User: The site on this NfeD-like C-terminal domain-containing protein is mostly strands, where greasy side chains lie among polar and acidic ones. How can a nanobody cover the first kind without leaving the others short of partners?

Target: MAADVIGKYARVTAAITPGHLGEVVIEVRFGTERFLARAADGESTIPKHAQVLVVNSLGGRTVEVVPVK

Starting nanobody: QVQLVESGGGVVQPGRSLRLSCAASGFTFNVVMIGWYRQAPGKQRELVARILGIIGLINYADSVKGRFTISRDNSKNTMYLQMNSLKPEDTAVYYCAALVEYGDNTARLHWGQGTQVTVSS

The predicted pose of the binder on its target:
Amino acid sequence: MAADVIGKYARVTAAITPGHLGEVVIEVRFGTERFLARAADGESTIPKHAQVLVVNSLGGRTVEVVPVK
Amino acid sequence: QVQLVESGGGVVQPGRSLRLSCAASGFTFNVVMIGWYRQAPGKQRELVARILGIIGLINYADSVKGRFTISRDNSKNTMYLQMNSLKPEDTAVYYCAALVEYGDNTARLHWGQGTQVTVSS
Repeated sequence: MAADVIGKYARVTAAITPGHLGEVVIEVRFGTERFLARAADGESTIPKHAQVLVVNSLGGRTVEVVPVK
Repeated sequence: QVQLVESGGGVVQPGRSLRLSCAASGFTFNVVMIGWYRQAPGKQRELVARILGIIGLINYADSVKGRFTISRDNSKNTMYLQMNSLKPEDTAVYYCAALVEYGDNTARLHWGQGTQVTVSS
């Protein structure tokens, strides 16, 4: 289903900056998978190693994320 | 227990308006996102409009910008989607959704049952 990753936590493996996709890893059914990622607000920089929550899937193994405190 | 109930769908002619409502109950923790998704026959479910958490940042799908408006009335625990200038391409089942964070490393996406919107001559 298109929303399988929404609501999953992920770890940033390449920093996310405004206008530039970063990378996250998400634990999925059979291990971990890498996804391209952008900040959901379009303005935040999210550094490598940060934990994020997936709030949308854009297709093409690309997700939108928000930082977790 | 989180419950989301949509209402307000129907059959309308192109160019007309509808207002969808989503009544929410059972929230005990942080709401990360609330929003509307839609699914047309043979298509994947897609985001239409959302409100991100406490900051209230609103995003719309490009296909609905300028025509649809999401809002919420916290006193009624109700979210709305005003849909103006409806097109046949807007025909879909519309779902209310909430992403709720319950604790450390626990979050769940909750869905309503859906309300049908049909735009046709």

Model: It has to match both shape and polarity, which each trial tests against the running best. All structures and binding effects here come from computation, not measurement. Numbering is sequential along each chain and follows no antibody scheme.

User: In the binder's CDR3, Glu101 hydrogen-bonds to target Tyr9. Does Glu101Met retain less predicted affinity than the starting design?

Model: Yes, it retains less, so the start remains the running best. The variant cannot be placed reliably on the target. Methionine gives up the carboxylate, and this position may prefer a polar side chain.

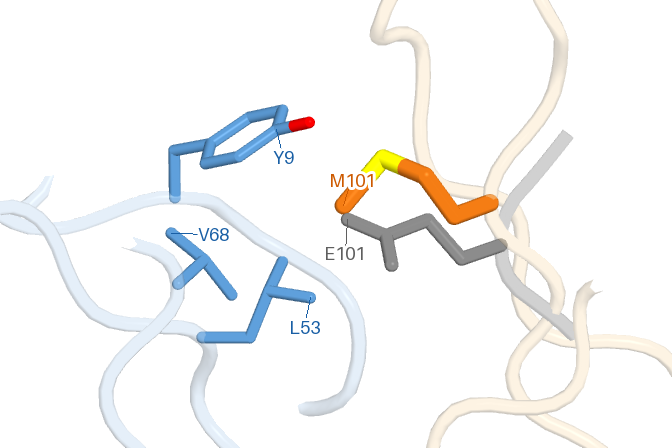
Glu101Met near target Tyr9, Leu53 and Val68, with the old side chain gray, the new one orange and target residues blue. The close-ups each come from a single predicted structure, whose polar contacts are dashed; the text goes by what most predictions agree on, which may be fewer bonds.

User: Phe29 in CDR1 has no steady contact, and Thr106 in CDR3 grazes target Tyr9. With Phe29Ser/Thr106Asp, would the binder be expected to hold on more firmly?

Model: Yes, more firmly, and this becomes the running best. Ser29 makes no lasting contact, but the backbone of Asp106 hydrogen-bonds to target Tyr9, and framework Tyr37 gains a hydrogen bond to the backbone of target Val55. These bonds may explain the gain, though neither mutation can be credited alone.

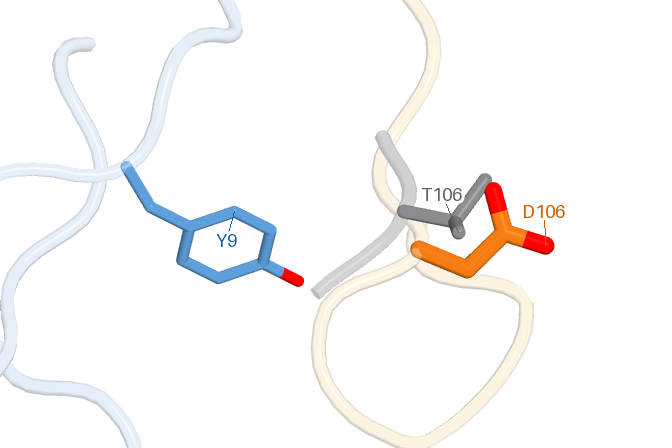
Thr106Asp beside target Tyr9.

User: Thr28 in CDR1 has no regular partner, while Asp106 has that backbone bond. Is Thr28Ile/Asp106Leu harmful or helpful?

Model: Neither, according to the prediction, and the pair is dropped. Ile28 finds no partner, Leu106 keeps the bond to target Tyr9, and binder Leu99 loses its contact with target Leu53. A bond made through the backbone can probably tolerate very different side chains.

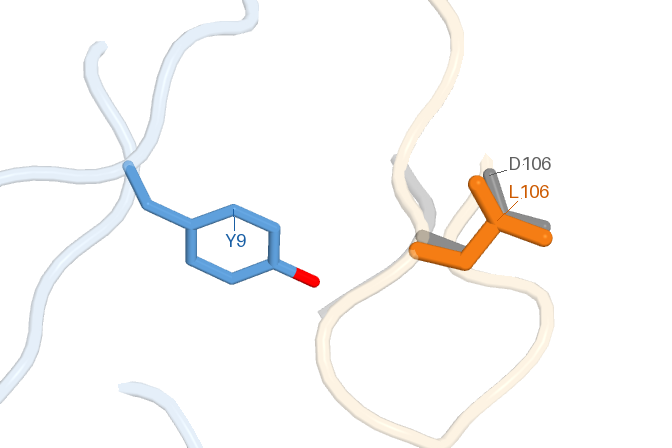
Asp106Leu beside target Tyr9.

User: In CDR3, Leu99 rests against target Gly7 and Leu53, and Gly103 brushes target Tyr9. How does Leu99Tyr/Gly103Leu alter recognition?

Model: Predicted recognition worsens greatly, with no dependable bound arrangement, so both are discarded. Tyrosine may be too bulky for the space at 99, or the loop may need glycine's flexibility at 103. This trial cannot separate the two.

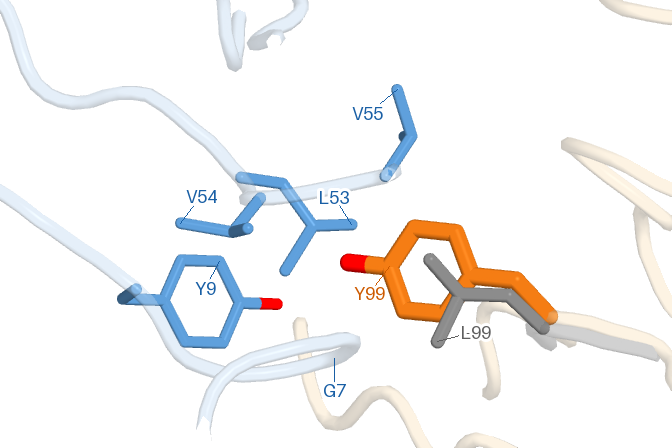
Leu99Tyr laid onto the earlier design's pose, with target Gly7, Tyr9, Leu53, Val54 and Val55.

User: Tyr102 in CDR3 makes no consistent contact with the target. Does Tyr102Leu reduce binding?

Model: No, predicted binding holds, but with no gain the running best keeps tyrosine. Leucine also stays out of steady contact, which may be why this design tolerates it.

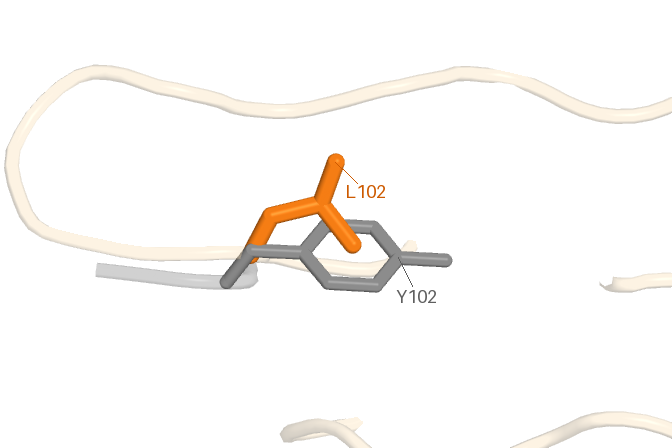
Tyr102Leu, with no target residue close enough to draw.

User: Leu109 in CDR3 lies against target Ile6. Does the Leu109Ile variant retain less affinity than the running best?

Model: No, it is predicted to hold more, and it becomes the running best. Ile109 still meets target Ile6, while binder Tyr37 gains a hydrogen bond to target Asn56. Isoleucine is similarly greasy but branches nearer the backbone, which may seat the loop and framework more favorably.

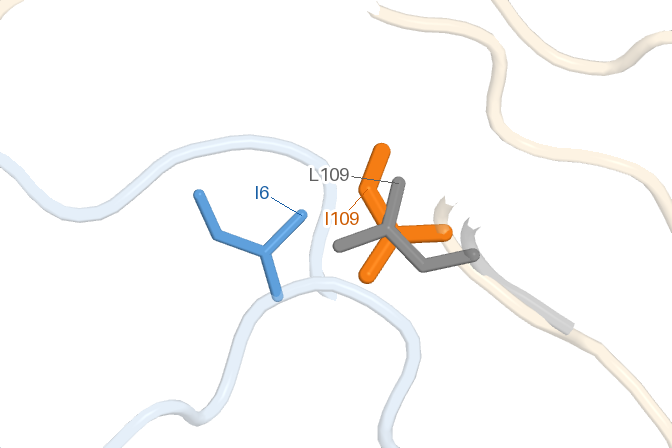
Leu109Ile beside target Ile6.

User: Val100 in CDR3 has no stable contact, and binder Asp106 bonds through its backbone to target Tyr9. Would Val100Ile/Asp106Leu make the binder hold on more firmly?

Model: No, about as firmly as before in the prediction, so neither is kept. Leu106 again preserves the backbone bond, consistent with a tolerant position. Binder Tyr37 loses its bond to target Asn56 without evident cost, so that bond alone probably does not explain the previous gain.

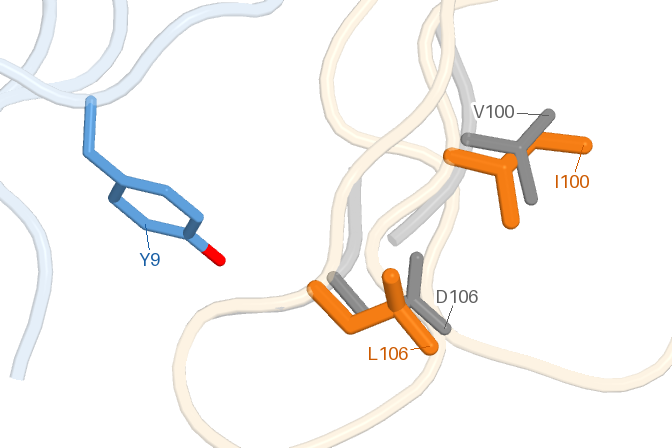
Asp106Leu and Val100Ile, with target Tyr9.

User: Val32 in CDR1 sits against target Leu53. Is Val32Leu harmful or helpful?

Model: Helpful, the prediction suggests, and it joins the running best. Leu32 itself only skims target Leu53. In CDR2, however, Leu52 moves from target Ala40 to Val55, and Ile54 and Ile55 settle onto target Val66. Binder Tyr37 loses its bond to the target's Val55 backbone, and binder Leu99 leaves target Gly7. The benefit seems indirect: the longer side chain may help CDR2 shield more greasy surface from water.

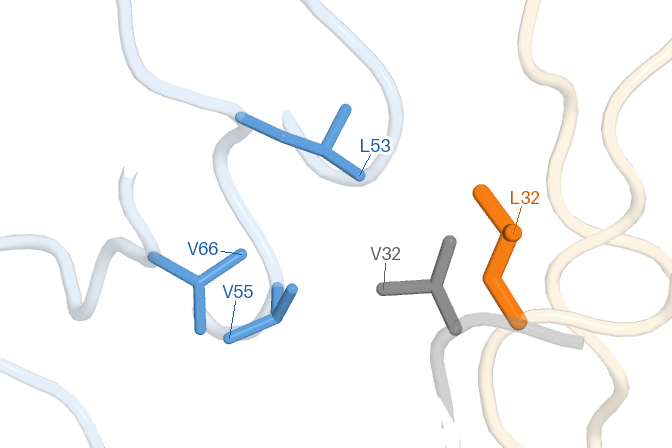
Val32Leu with target Leu53, Val55 and Val66.

User: Binder Tyr102 still lacks a steady partner. How does Tyr102Leu alter recognition in the present running best?

Model: Predicted recognition worsens, and tyrosine stays. Leu102 makes no steady contact either, but binder Leu47 parts from target Asn56, and binder Ala107 from target Tyr9. The effect may travel through loop shape. A mutation that is neutral in one design can be costly once other positions change.

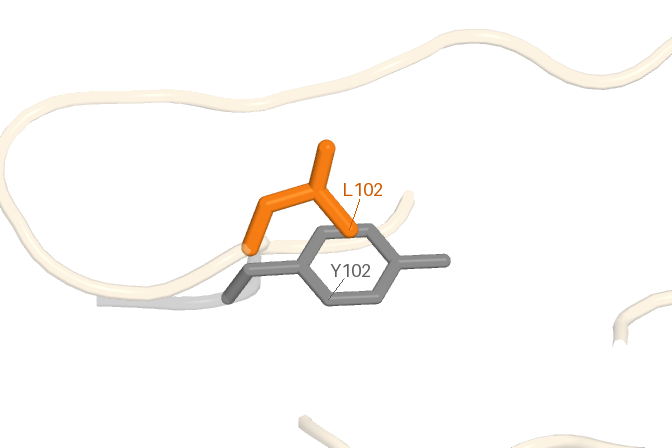
Tyr102Leu, with no target residue within drawing range.

User: Neither Thr28 nor Val100 of the binder touches the target consistently. Does Thr28Ile/Val100Ile reduce binding?

Model: No, computed binding holds, and the running best is unchanged. Neither isoleucine engages the target, so the added greasy bulk presumably has nothing to cover.

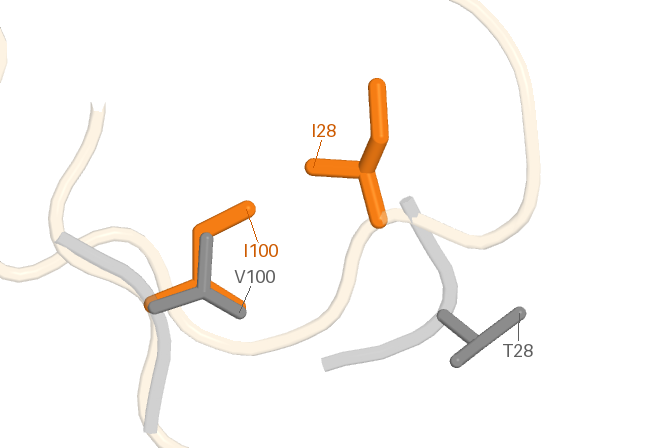
Thr28Ile and Val100Ile, with no target residue near enough to show.

User: Arg50 in CDR2 forms a salt bridge with target Glu64 and a hydrogen bond to the backbone of target Ala40. Does Arg50Tyr retain less affinity than the running best?

Model: Yes, it is predicted to retain less, so arginine stays. Tyr50 leans on target Ala40 and Val66, and the binder shifts. Its Leu32 gains contact with target Leu53, its Leu47 meets target Val55, and its Tyr37 trades a bond to target Asn56 for one to the Val55 backbone. Binder Leu52 and Ile54 come away from target Val55 and Val66, respectively. The new packing probably cannot repay the lost charge pairing and the disturbance to CDR2.

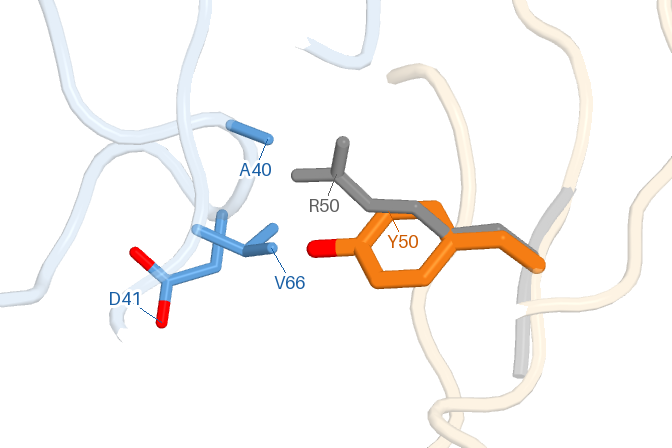
Arg50Tyr, with the old binder laid onto the new pose, near target Ala40, Asp41 and Val66.

User: Binder Tyr102 remains without a lasting contact. With Tyr102Glu, would the binder hold on more firmly?

Model: No, less firmly in the prediction, and the mutation is dropped. Glu102 finds no partner. Binder Ala107 gains a backbone-to-backbone hydrogen bond with target Gly7 but leaves target Tyr9. Binder Met33 loses contact with target Val55, and binder Asn105 loses its bond to target Gln51. Tyrosine may help shape CDR3 in this design, though the contacts do not show how.

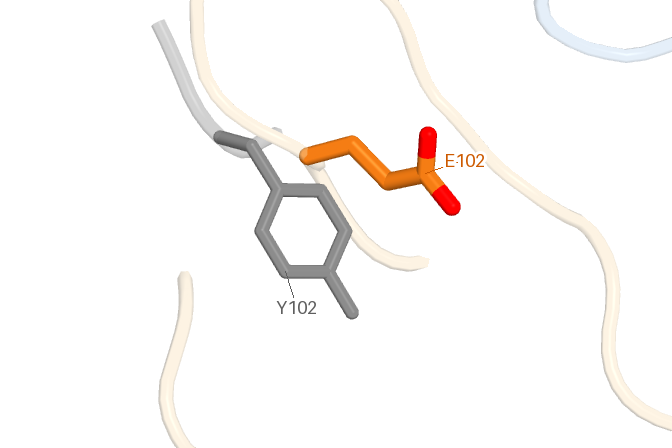
Tyr102Glu, with no target residue close enough to appear.

User: Met33 in CDR1 covers target Val55, and Ile109 in CDR3 covers target Ile6. Is Met33Ile/Ile109His harmful or helpful?

Model: Very harmful, by the prediction, and neither is carried forward. No trustworthy placement emerges. Isoleucine may lack methionine's flexible reach, and polar histidine may be a poor partner for target Ile6. Either or both could be responsible.

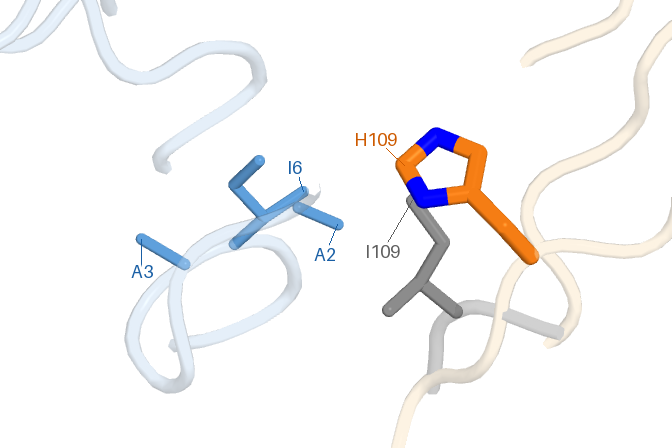
Ile109His with target Ala2, Ala3 and Ile6.

User: Gly53 in CDR2 has no steady contact, and binder Glu101 now only grazes target Tyr9. How does Gly53Asp/Glu101Lys alter recognition?

Model: Predicted recognition improves, making this the running best. Asp53 has no regular partner, Lys101 only grazes target Tyr9, and binder Ala107 loses its contact with that tyrosine. The contacts do not explain the gain. Longer-range charge effects or altered loop shape are possible, and neither mutation is tested alone.

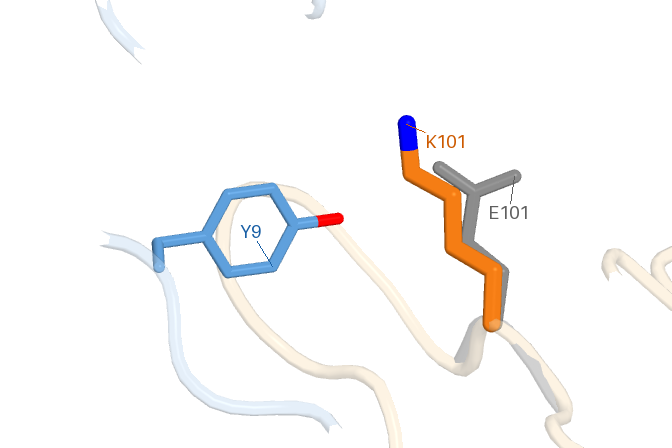
Glu101Lys beside target Tyr9.

User: Ala107 in CDR3 lies against target Gly7. Does Ala107Val reduce binding?

Model: No, modelled binding holds, and the running best keeps alanine. Val107 reaches target Gly7, Tyr9 and Leu53, and binder Leu99 picks up target Val55. Meanwhile, binder Asn105 loses both its contact with target Tyr9 and its hydrogen bond to target Gln51. The gains and losses plausibly cancel.

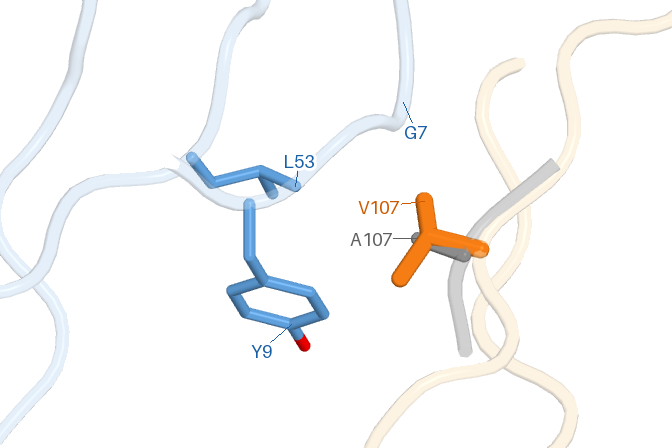
Ala107Val with target Gly7, Tyr9 and Leu53.

User: Leu52 in CDR2 presses against target Val55. Does the Leu52Glu variant retain less affinity than the running best?

Model: Yes, its predicted affinity is far lower, so leucine stays. Glu52 merely brushes target Val66. Binder Tyr37 stops resting on target Asn56, and binder Arg50 loses its bond to the target's Ala40 backbone. New contacts from binder Leu57 to target Ala40, and from binder Leu99 to target Gly7 and Leu53, do not compensate. A carboxylate is costly to strip of water, and these valines probably offer it nothing in return.

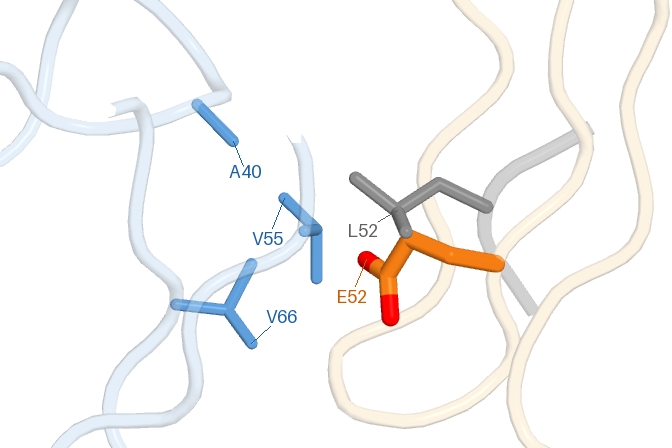
Leu52Glu with target Ala40, Val55 and Val66.

User: Which design is best overall?

Model: It is the one carrying Phe29Ser/Val32Leu/Gly53Asp/Glu101Lys/Thr106Asp/Leu109Ile. It is predicted to bind far better than the start, with a confidently modelled interface.

Final sequence: QVQLVESGGGVVQPGRSLRLSCAASGFTSNVLMIGWYRQAPGKQRELVARILDIIGLINYADSVKGRFTISRDNSKNTMYLQMNSLKPEDTAVYYCAALVKYGDNDARIHWGQGTQVTVSS

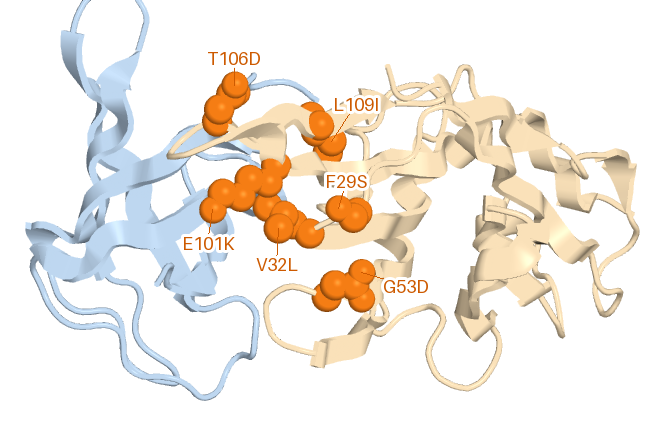
The final complex, with the target pale blue, the binder pale orange and side chains that differ from the start as orange spheres.

User: What does this target want from a binder?

Model: The predictions favor aliphatic side chains over its greasy patches: binder Leu52 on target Val55, binder Ile54 and Ile55 on target Val66, and isoleucine in preference to leucine at binder position 109, on target Ile6. Binder Leu57 rests on target Asp41, and leucine at binder position 32 seems to help indirectly. Alanine or valine serves at binder position 107, against target Gly7.

They also favor partners for the target's polar groups. Binder Arg50 pairs with target Glu64 and the Ala40 backbone, binder Tyr37 bonds to target Asn56, and binder Asn105 bonds to target Gln51 while lying against Tyr9. Binder position 106 appears to accept aspartate or leucine.

On the binder, the predictions argue against glutamate at 52, tyrosine at 50 and methionine at 101, and against Leu99Tyr/Gly103Leu and Met33Ile/Ile109His as pairs. They also favor keeping Tyr102, which can matter even without steadily touching the target.